Engineer: The binder covers a mostly helical face of a Flavobacterium toxin, along with a short neighboring strand.

The target, possibly one domain of the toxin, is: MKYRITEAAYNDLSDIYLYTFQNWSENQASKYFESIIEEIQLFSENPEKAKPMPKVGADFFYFRALSHYVFFKKNRETIEVVRILHKMMDFSQHLE

The starting antibody Fv is: VH: QVQLQESGPGLVKPSQTLSLTCSFSGFSHTKSYYQLGWIRQPSGKGLEWLAYINNEDKTYYNPSLKSRLTISKDTSKNQVSLKITSVTAADTAVYFCARSQIKFIHYWGQGTLVTVSS VL: DIQMTQSTSSLSASVGDRVTITCRASQRIRFYLAWYQQKPGKAVKLLIYYASQLRSGVPSRFSGSGSGTDYTLTISSLQQEDFATYFCQQVYSTPYTFGQGTKLEIK

In silico complex, binder last:
Amino acid sequence: MKYRITEAAYNDLSDIYLYTFQNWSENQASKYFESIIEEIQLFSENPEKAKPMPKVGADFFYFRALSHYVFFKKNRETIEVVRILHKMMDFSQHLE
Amino acid sequence: QVQLQESGPGLVKPSQTLSLTCSFSGFSHTKSYYQLGWIRQPSGKGLEWLAYINNEDKTYYNPSLKSRLTISKDTSKNQVSLKITSVTAADTAVYFCARSQIKFIHYWGQGTLVTVSS
Amino acid sequence: DIQMTQSTSSLSASVGDRVTITCRASQRIRFYLAWYQQKPGKAVKLLIYYASQLRSGVPSRFSGSGSGTDYTLTISSLQQEDFATYFCQQVYSTPYTFGQGTKLEIK
């Protein structure tokens, strides 16, 4: 199954990169970014392993990638990543 | 280490199709979310973003030119290509190949001049 | 579409001067702003991304600031090699539009 990343989720990735770069290094920011992308790729092949979010909608799911949660909508032939949020965030404020 | 090189026809007649190819090297395709694309600059004018294609082959086009543009990628040849149909003198420009990660263009080609003239 | 405006098309300055180039977005872009340097015969260089983050290898005399819709590139002490054209670009949403450019010329 292919994956897509929404503009909002791509902004989340860019924000994660900036935070990691500012607090550690450019190399660590790149590695963290690539690790999140690898997890998205793995879950696109096995989307059934992700956890459902029935309160958001029947076709919404999430999984953990490092210190972040990846939220996606499952379509017939793709997963669409809608947000990537730090594990300590209140997700209800960010998933609208 | 990362290198981008444009190749184009130099001269194209009005109403014909402009075809451009960019050869790229020096980066991995397997562990990253990246975009490859095209930007142009008419003589003495600003930069205009045209199109990009990502590692999952999703394409994005400048809406003002969308009906005339086609971008494609051949990862096995390390190439990204752009076609512009029905060209006019307004399409005369230097065309740049570009690569971005985290949304910003970290790498640019040297540019190739295309002139649309009879 | 988000329009990017560089109100000054050219500036004249001398080596050692402090130079400020401005860029305004038609809507808020949340620091998704880049500055590029273009010289004839050379590849375009990314100087600053996220409005204020200096790319590795770019001299510290370059700095970026701003928020919302108004952004600036500052060169604190102009060097001979800094005479070039400077473009801003927003990457908040597609199409990722550029400013018209500001040419920095020797006085």

How should I read each change?

Analyst: As a prediction, since structures and binding effects alike are computed, not measured. H: and L: mark the binder's heavy and light chains, each numbered sequentially, and unprefixed residues are the target's. Each variant is made from the best design so far, the reference, and compared with it.

Engineer: With H:E56Q, would the binder be expected to hold the target more firmly?

Analyst: Yes, more firmly, and this becomes the reference. In CDR-H2, glutamine keeps glutamate's contact with Y3 and adds a hydrogen bond to its backbone, plausibly because an amide can donate one where a carboxylate cannot. Next door, H:D57 gains a salt bridge with K2.

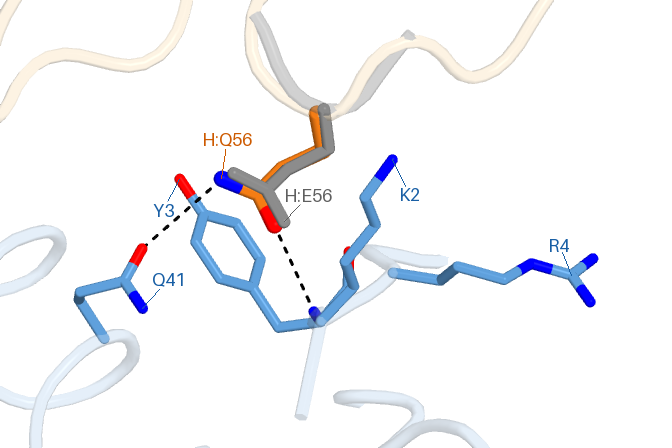
H:E56Q beside K2, Y3 and R4, with the old side chain gray, the new one orange and target residues blue. Each close-up shows one of several predicted models, with close polar atoms joined by dashes; the discussion ignores those that don't recur across predictions.

Engineer: True or false: H:I102V costs some predicted binding.

Analyst: False; binding is retained, and the reference stays. This CDR-H3 position loses a backbone hydrogen bond to S14, but valine still rests against Y17 and F33, so a smaller hydrophobic side chain seems sufficient.

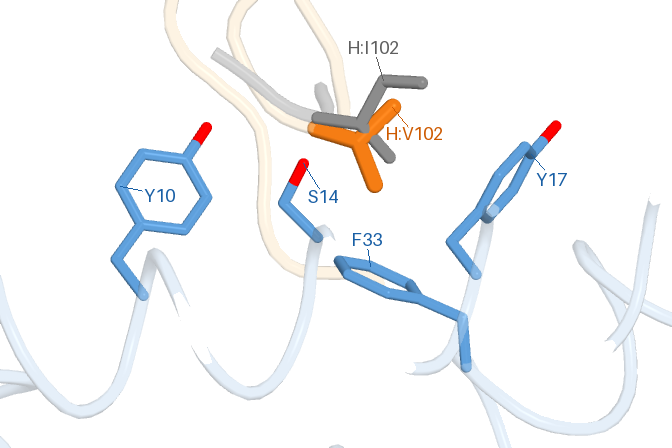
H:I102V with S14, Y17 and F33.

Engineer: Does H:Q101K compromise modelled recognition of the target?

Analyst: No, recognition is about the same, and the change is not kept. This CDR-H3 residue trades contact with F33 and a backbone hydrogen bond to Y10 for contacts with Y17 and a salt bridge to E26, apparently an even exchange.

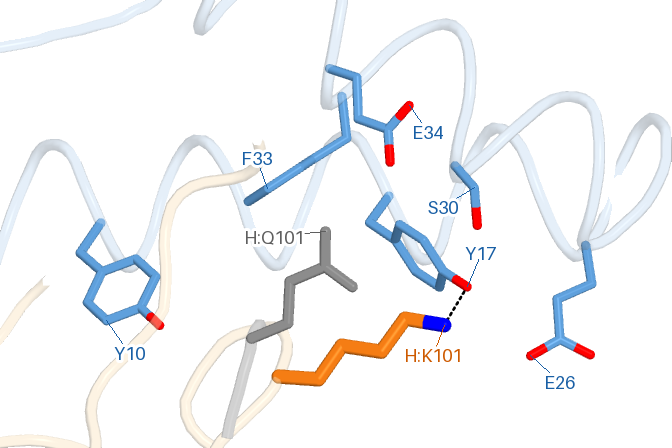
H:Q101K with Y10, Y17, E26 and F33.

Engineer: What's the binding verdict on H:K31Y?

Analyst: Unfavorable: weaker predicted binding. The CDR-H1 lysine pairs with E38, whereas tyrosine finds no steady partner. The binder shifts, losing CDR-H2's bonds to K2 and the Y3 backbone, so the charge pair may help position it.

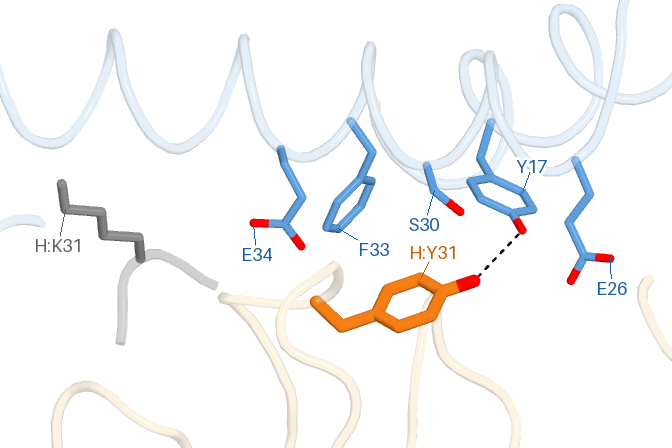
H:K31Y with Y17, F33 and E34, the old binder laid onto the new pose.

Engineer: Pick the word for predicted binding with H:K103P: stronger or weaker?

Analyst: Weaker, by far. This CDR-H3 lysine forms a salt bridge with E7, lies against Y10 and hydrogen-bonds to N11. Proline lacks both its charge and its reach, and the variant cannot be placed reliably on the target.

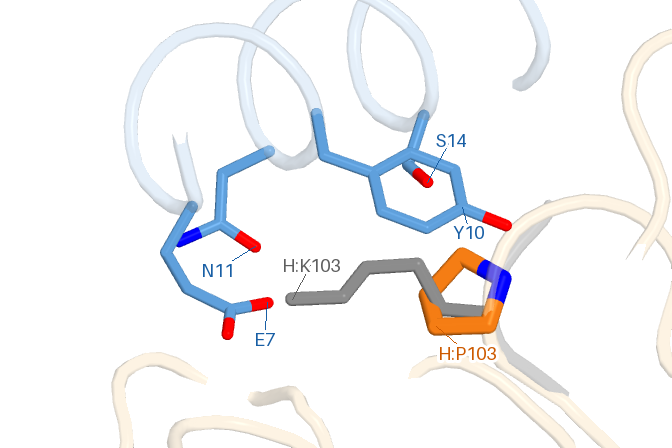
H:K103P with E7, Y10 and N11, the variant laid onto the reference's pose.

Engineer: Is the L:Y49E variant predicted to be a better binder than the reference?

Analyst: No, a far poorer one. The framework tyrosine only grazes F21, while glutamate contacts Y10 in a different binding arrangement. So small an original contact does not explain so large a loss.

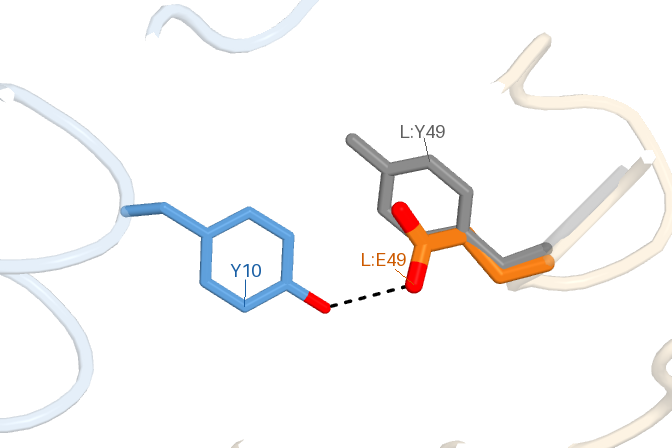
L:Y49E with Y10, the old binder laid onto the new pose.

Engineer: Would H:I102S give a firmer modelled hold?

Analyst: No, a far looser one. Serine keeps the backbone bond to S14 and the contact with Y17 but loses F33, and the K2 salt bridge also goes. Since valine reaches F33 and is tolerated, hydrophobic contact with that ring probably matters.

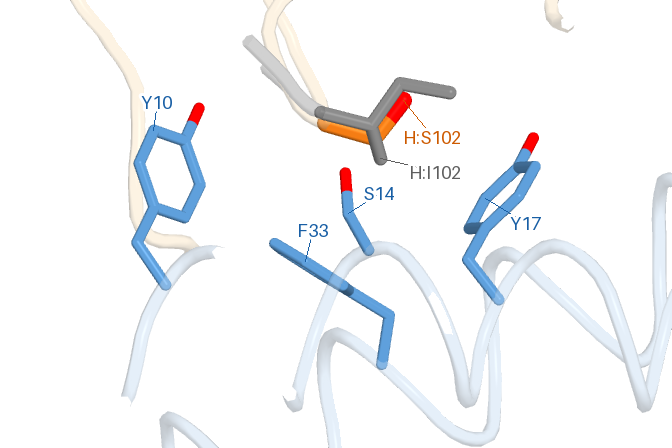
H:I102S with S14, Y17 and F33.

Engineer: True or false: L:T94L costs the binder some binding.

Analyst: False; it gains predicted binding and becomes the reference. In CDR-L3, threonine's backbone hydrogen bond to E7 gives way to a glancing touch from leucine, which hardly explains the gain. Adjustments elsewhere may contribute: H:K103 adds contacts with Y10 and S14, and L:F31 meets L18, although H:Q101 and L:Q53 lose contacts.

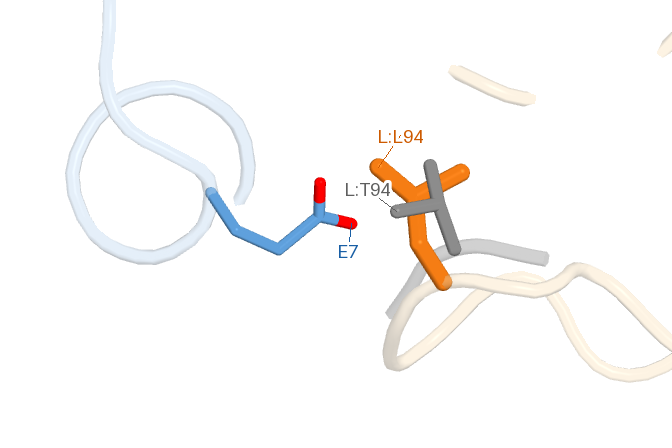
L:T94L beside E7.

Engineer: Does H:Y33I compromise recognition?

Analyst: Yes, predicted recognition suffers severely. The CDR-H1 tyrosine nestles among Y3, I5, Y10, F33 and I37, a hydrophobic patch spanning strand and helices. Isoleucine yields no dependable placement, perhaps because a short, branched chain cannot stand in for a broad ring.

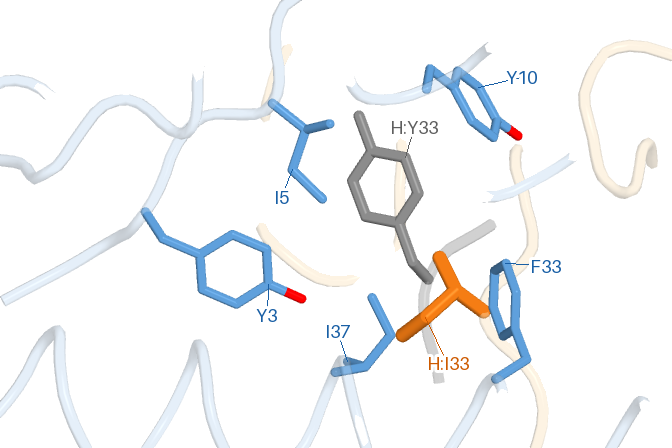
H:Y33I with Y3, I5, Y10, F33 and I37, the variant laid onto the reference's pose.

Engineer: What's the verdict on H:Y33E?

Analyst: Unfavorable: weaker computed binding. The binder sits differently, with glutamate against Y17 and L18 and its backbone bonded to that of S14. The hydrophobic patch probably accommodates a charge poorly.

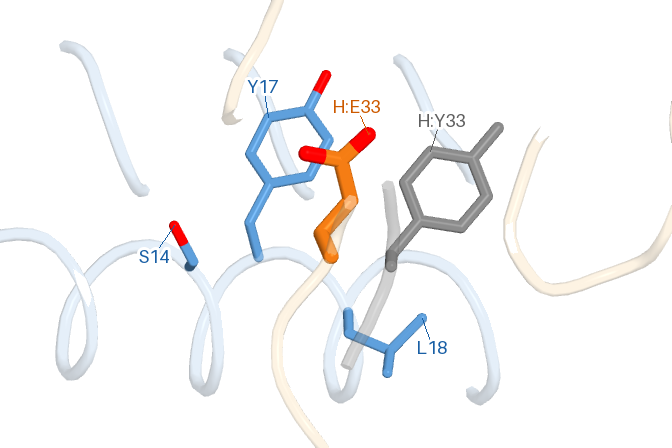
H:Y33E with S14, Y17 and L18, the old binder laid onto the new pose.

Engineer: Stronger or weaker with H:N54D?

Analyst: Stronger, by prediction, making this the reference. Neither residue at this CDR-H2 position steadily touches the target. L:Y50 gains contact with Y17 and L:Q53 with F21, but how the added charge would bring that about is unclear.

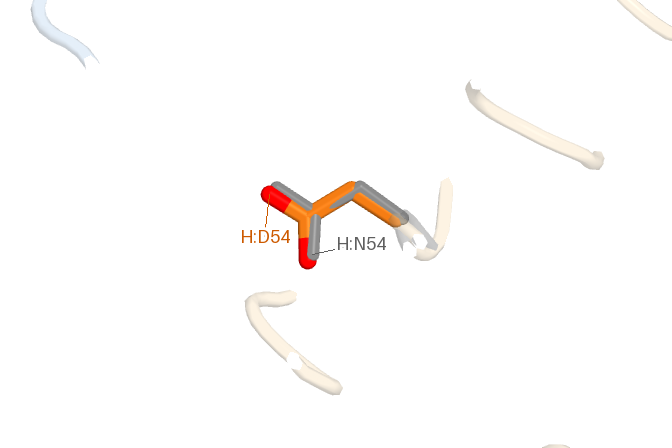
H:N54D, with no target residue close enough to draw.

Engineer: Is the H:Y33L variant expected to outdo the reference?

Analyst: No, it's a far poorer binder in the predictions. Leucine still meets I5, Y10, F33 and I37 but misses Y3, and CDR-H2 loses bonds to K2, Y3 and R4. Tyrosine's reach may help secure the binder along that strand.

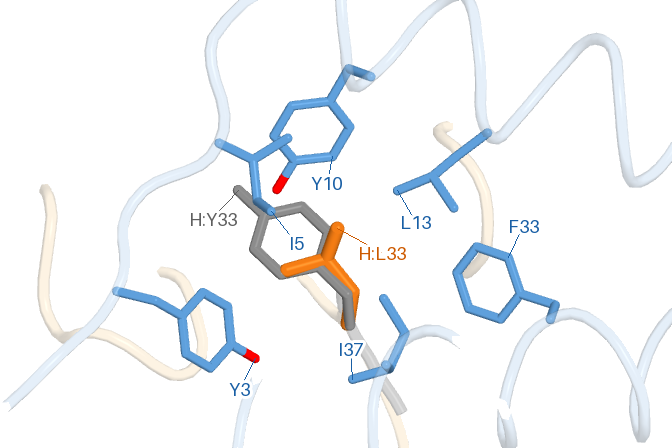
H:Y33L with Y3, I5, Y10, F33 and I37.

Engineer: With L:S56T, would the binder hold on more firmly?

Analyst: No, the modelled hold is about as firm as before, so the reference stands. The CDR-L2 serine just brushes E26, and threonine hydrogen-bonds to it without evident benefit.

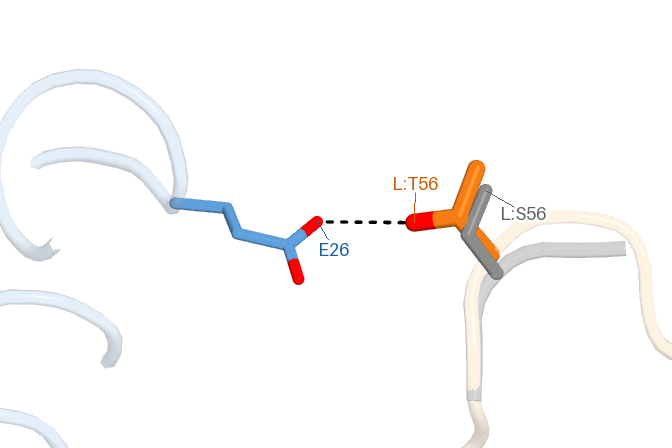
L:S56T beside E26.

Engineer: True or false: L:S56R sacrifices some predicted binding.

Analyst: False; binding is retained, and the reference is unchanged. Arginine turns that faint contact with E26 into a salt bridge, while L:Q53 loses F21. Competition from water may leave little to gain from either kind of bond to E26.

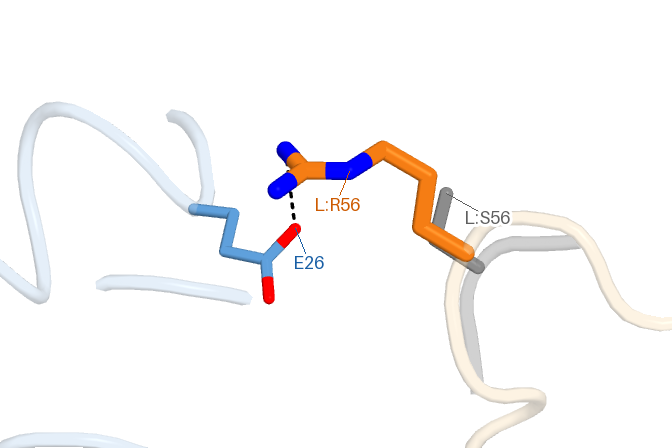
L:S56R beside E26.

Engineer: Does H:Q56V compromise recognition?

Analyst: No, computed recognition is essentially unaffected, though glutamine stays. Valine keeps the contact with Y3 and the backbone bond to R4, but lacks the hydrogen bond to Y3's backbone. That bond therefore looks dispensable, and the earlier gain may owe more to removing glutamate's charge.

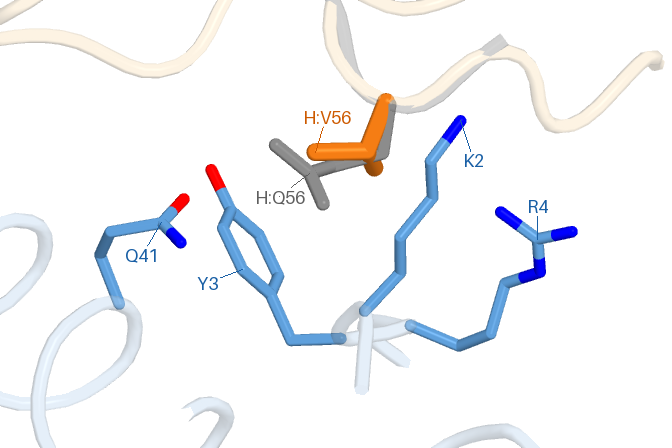
H:Q56V with K2, Y3 and R4.

Engineer: What's the verdict on H:K103P in the current reference?

Analyst: Unfavorable: far weaker predicted binding. Proline still touches Y10 but loses lysine's bonds to E7, Y10 and N11, and neighboring H:I102 loses its bond to S14. Proline both removes the charge and constrains the backbone, so either could be responsible.

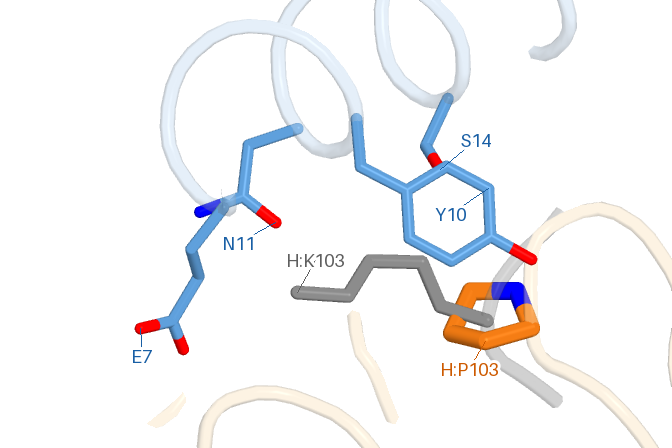
H:K103P with E7, Y10, N11 and S14.

Engineer: Which word fits L:Y32F, stronger or weaker?

Analyst: Weaker, as modelled. The CDR-L1 ring still lies against N11 and S14, but its hydrogen bonds to D15 and the N11 backbone disappear. Only the hydroxyl is removed, which suggests those bonds matter.

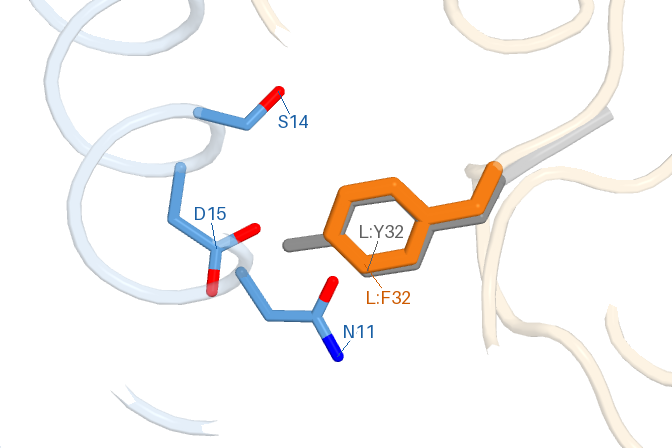
L:Y32F with N11, S14 and D15.

Engineer: Does H:Y33M make a better predicted binder than the reference?

Analyst: No, a far poorer one, with no trustworthy position on the target. Methionine is hydrophobic, but its flexible chain apparently cannot replace the ring's fit among Y3, I5, Y10, F33 and I37.

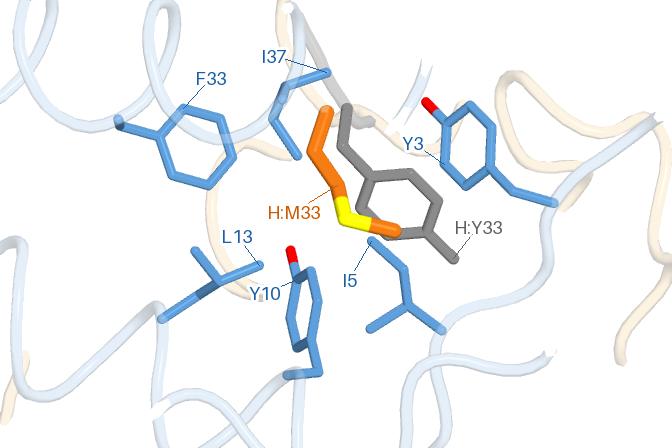
H:Y33M with Y3, I5, Y10, F33 and I37.

Engineer: Which design comes out best overall?

Analyst: The one carrying H:N54D/H:E56Q/L:T94L, which has a confidently modelled interface and is predicted to bind far better than the start.

Its sequence is: VH: QVQLQESGPGLVKPSQTLSLTCSFSGFSHTKSYYQLGWIRQPSGKGLEWLAYIDNQDKTYYNPSLKSRLTISKDTSKNQVSLKITSVTAADTAVYFCARSQIKFIHYWGQGTLVTVSS VL: DIQMTQSTSSLSASVGDRVTITCRASQRIRFYLAWYQQKPGKAVKLLIYYASQLRSGVPSRFSGSGSGTDYTLTISSLQQEDFATYFCQQVYSLPYTFGQGTKLEIK

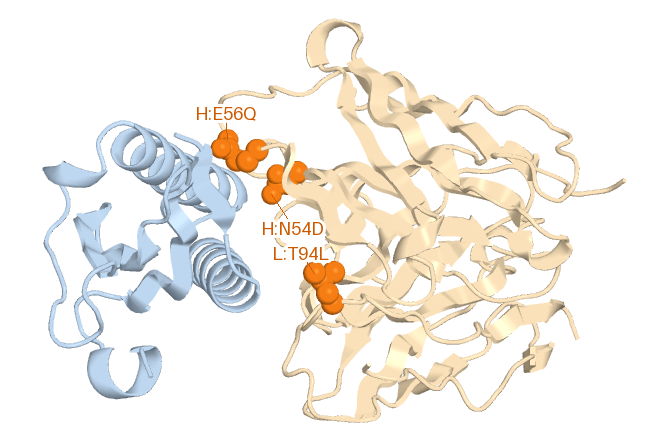
The whole final complex, with the target pale blue, the binder pale orange and the side chains of H:N54D/H:E56Q/L:T94L as orange spheres.

Engineer: So what does this target want from a binder?

Analyst: The predictions favor tyrosine at H:33 for the hydrophobic patch, where isoleucine, leucine, methionine and glutamate all fall short. They favor a hydrophobic side chain at H:102 against Y17 and F33, lysine at H:103 reaching E7, and tyrosine at L:32, with its hydroxyl bonding to N11 and D15. Beside the strand, neutral glutamine or valine suits H:56. Aspartate at H:54 and leucine at L:94 also help, for reasons the contacts leave unclear.

They disfavor proline at H:103, serine at H:102, tyrosine in place of H:K31, and glutamate in place of L:Y49. Extra polar bonds to E26 bring no clear predicted gain.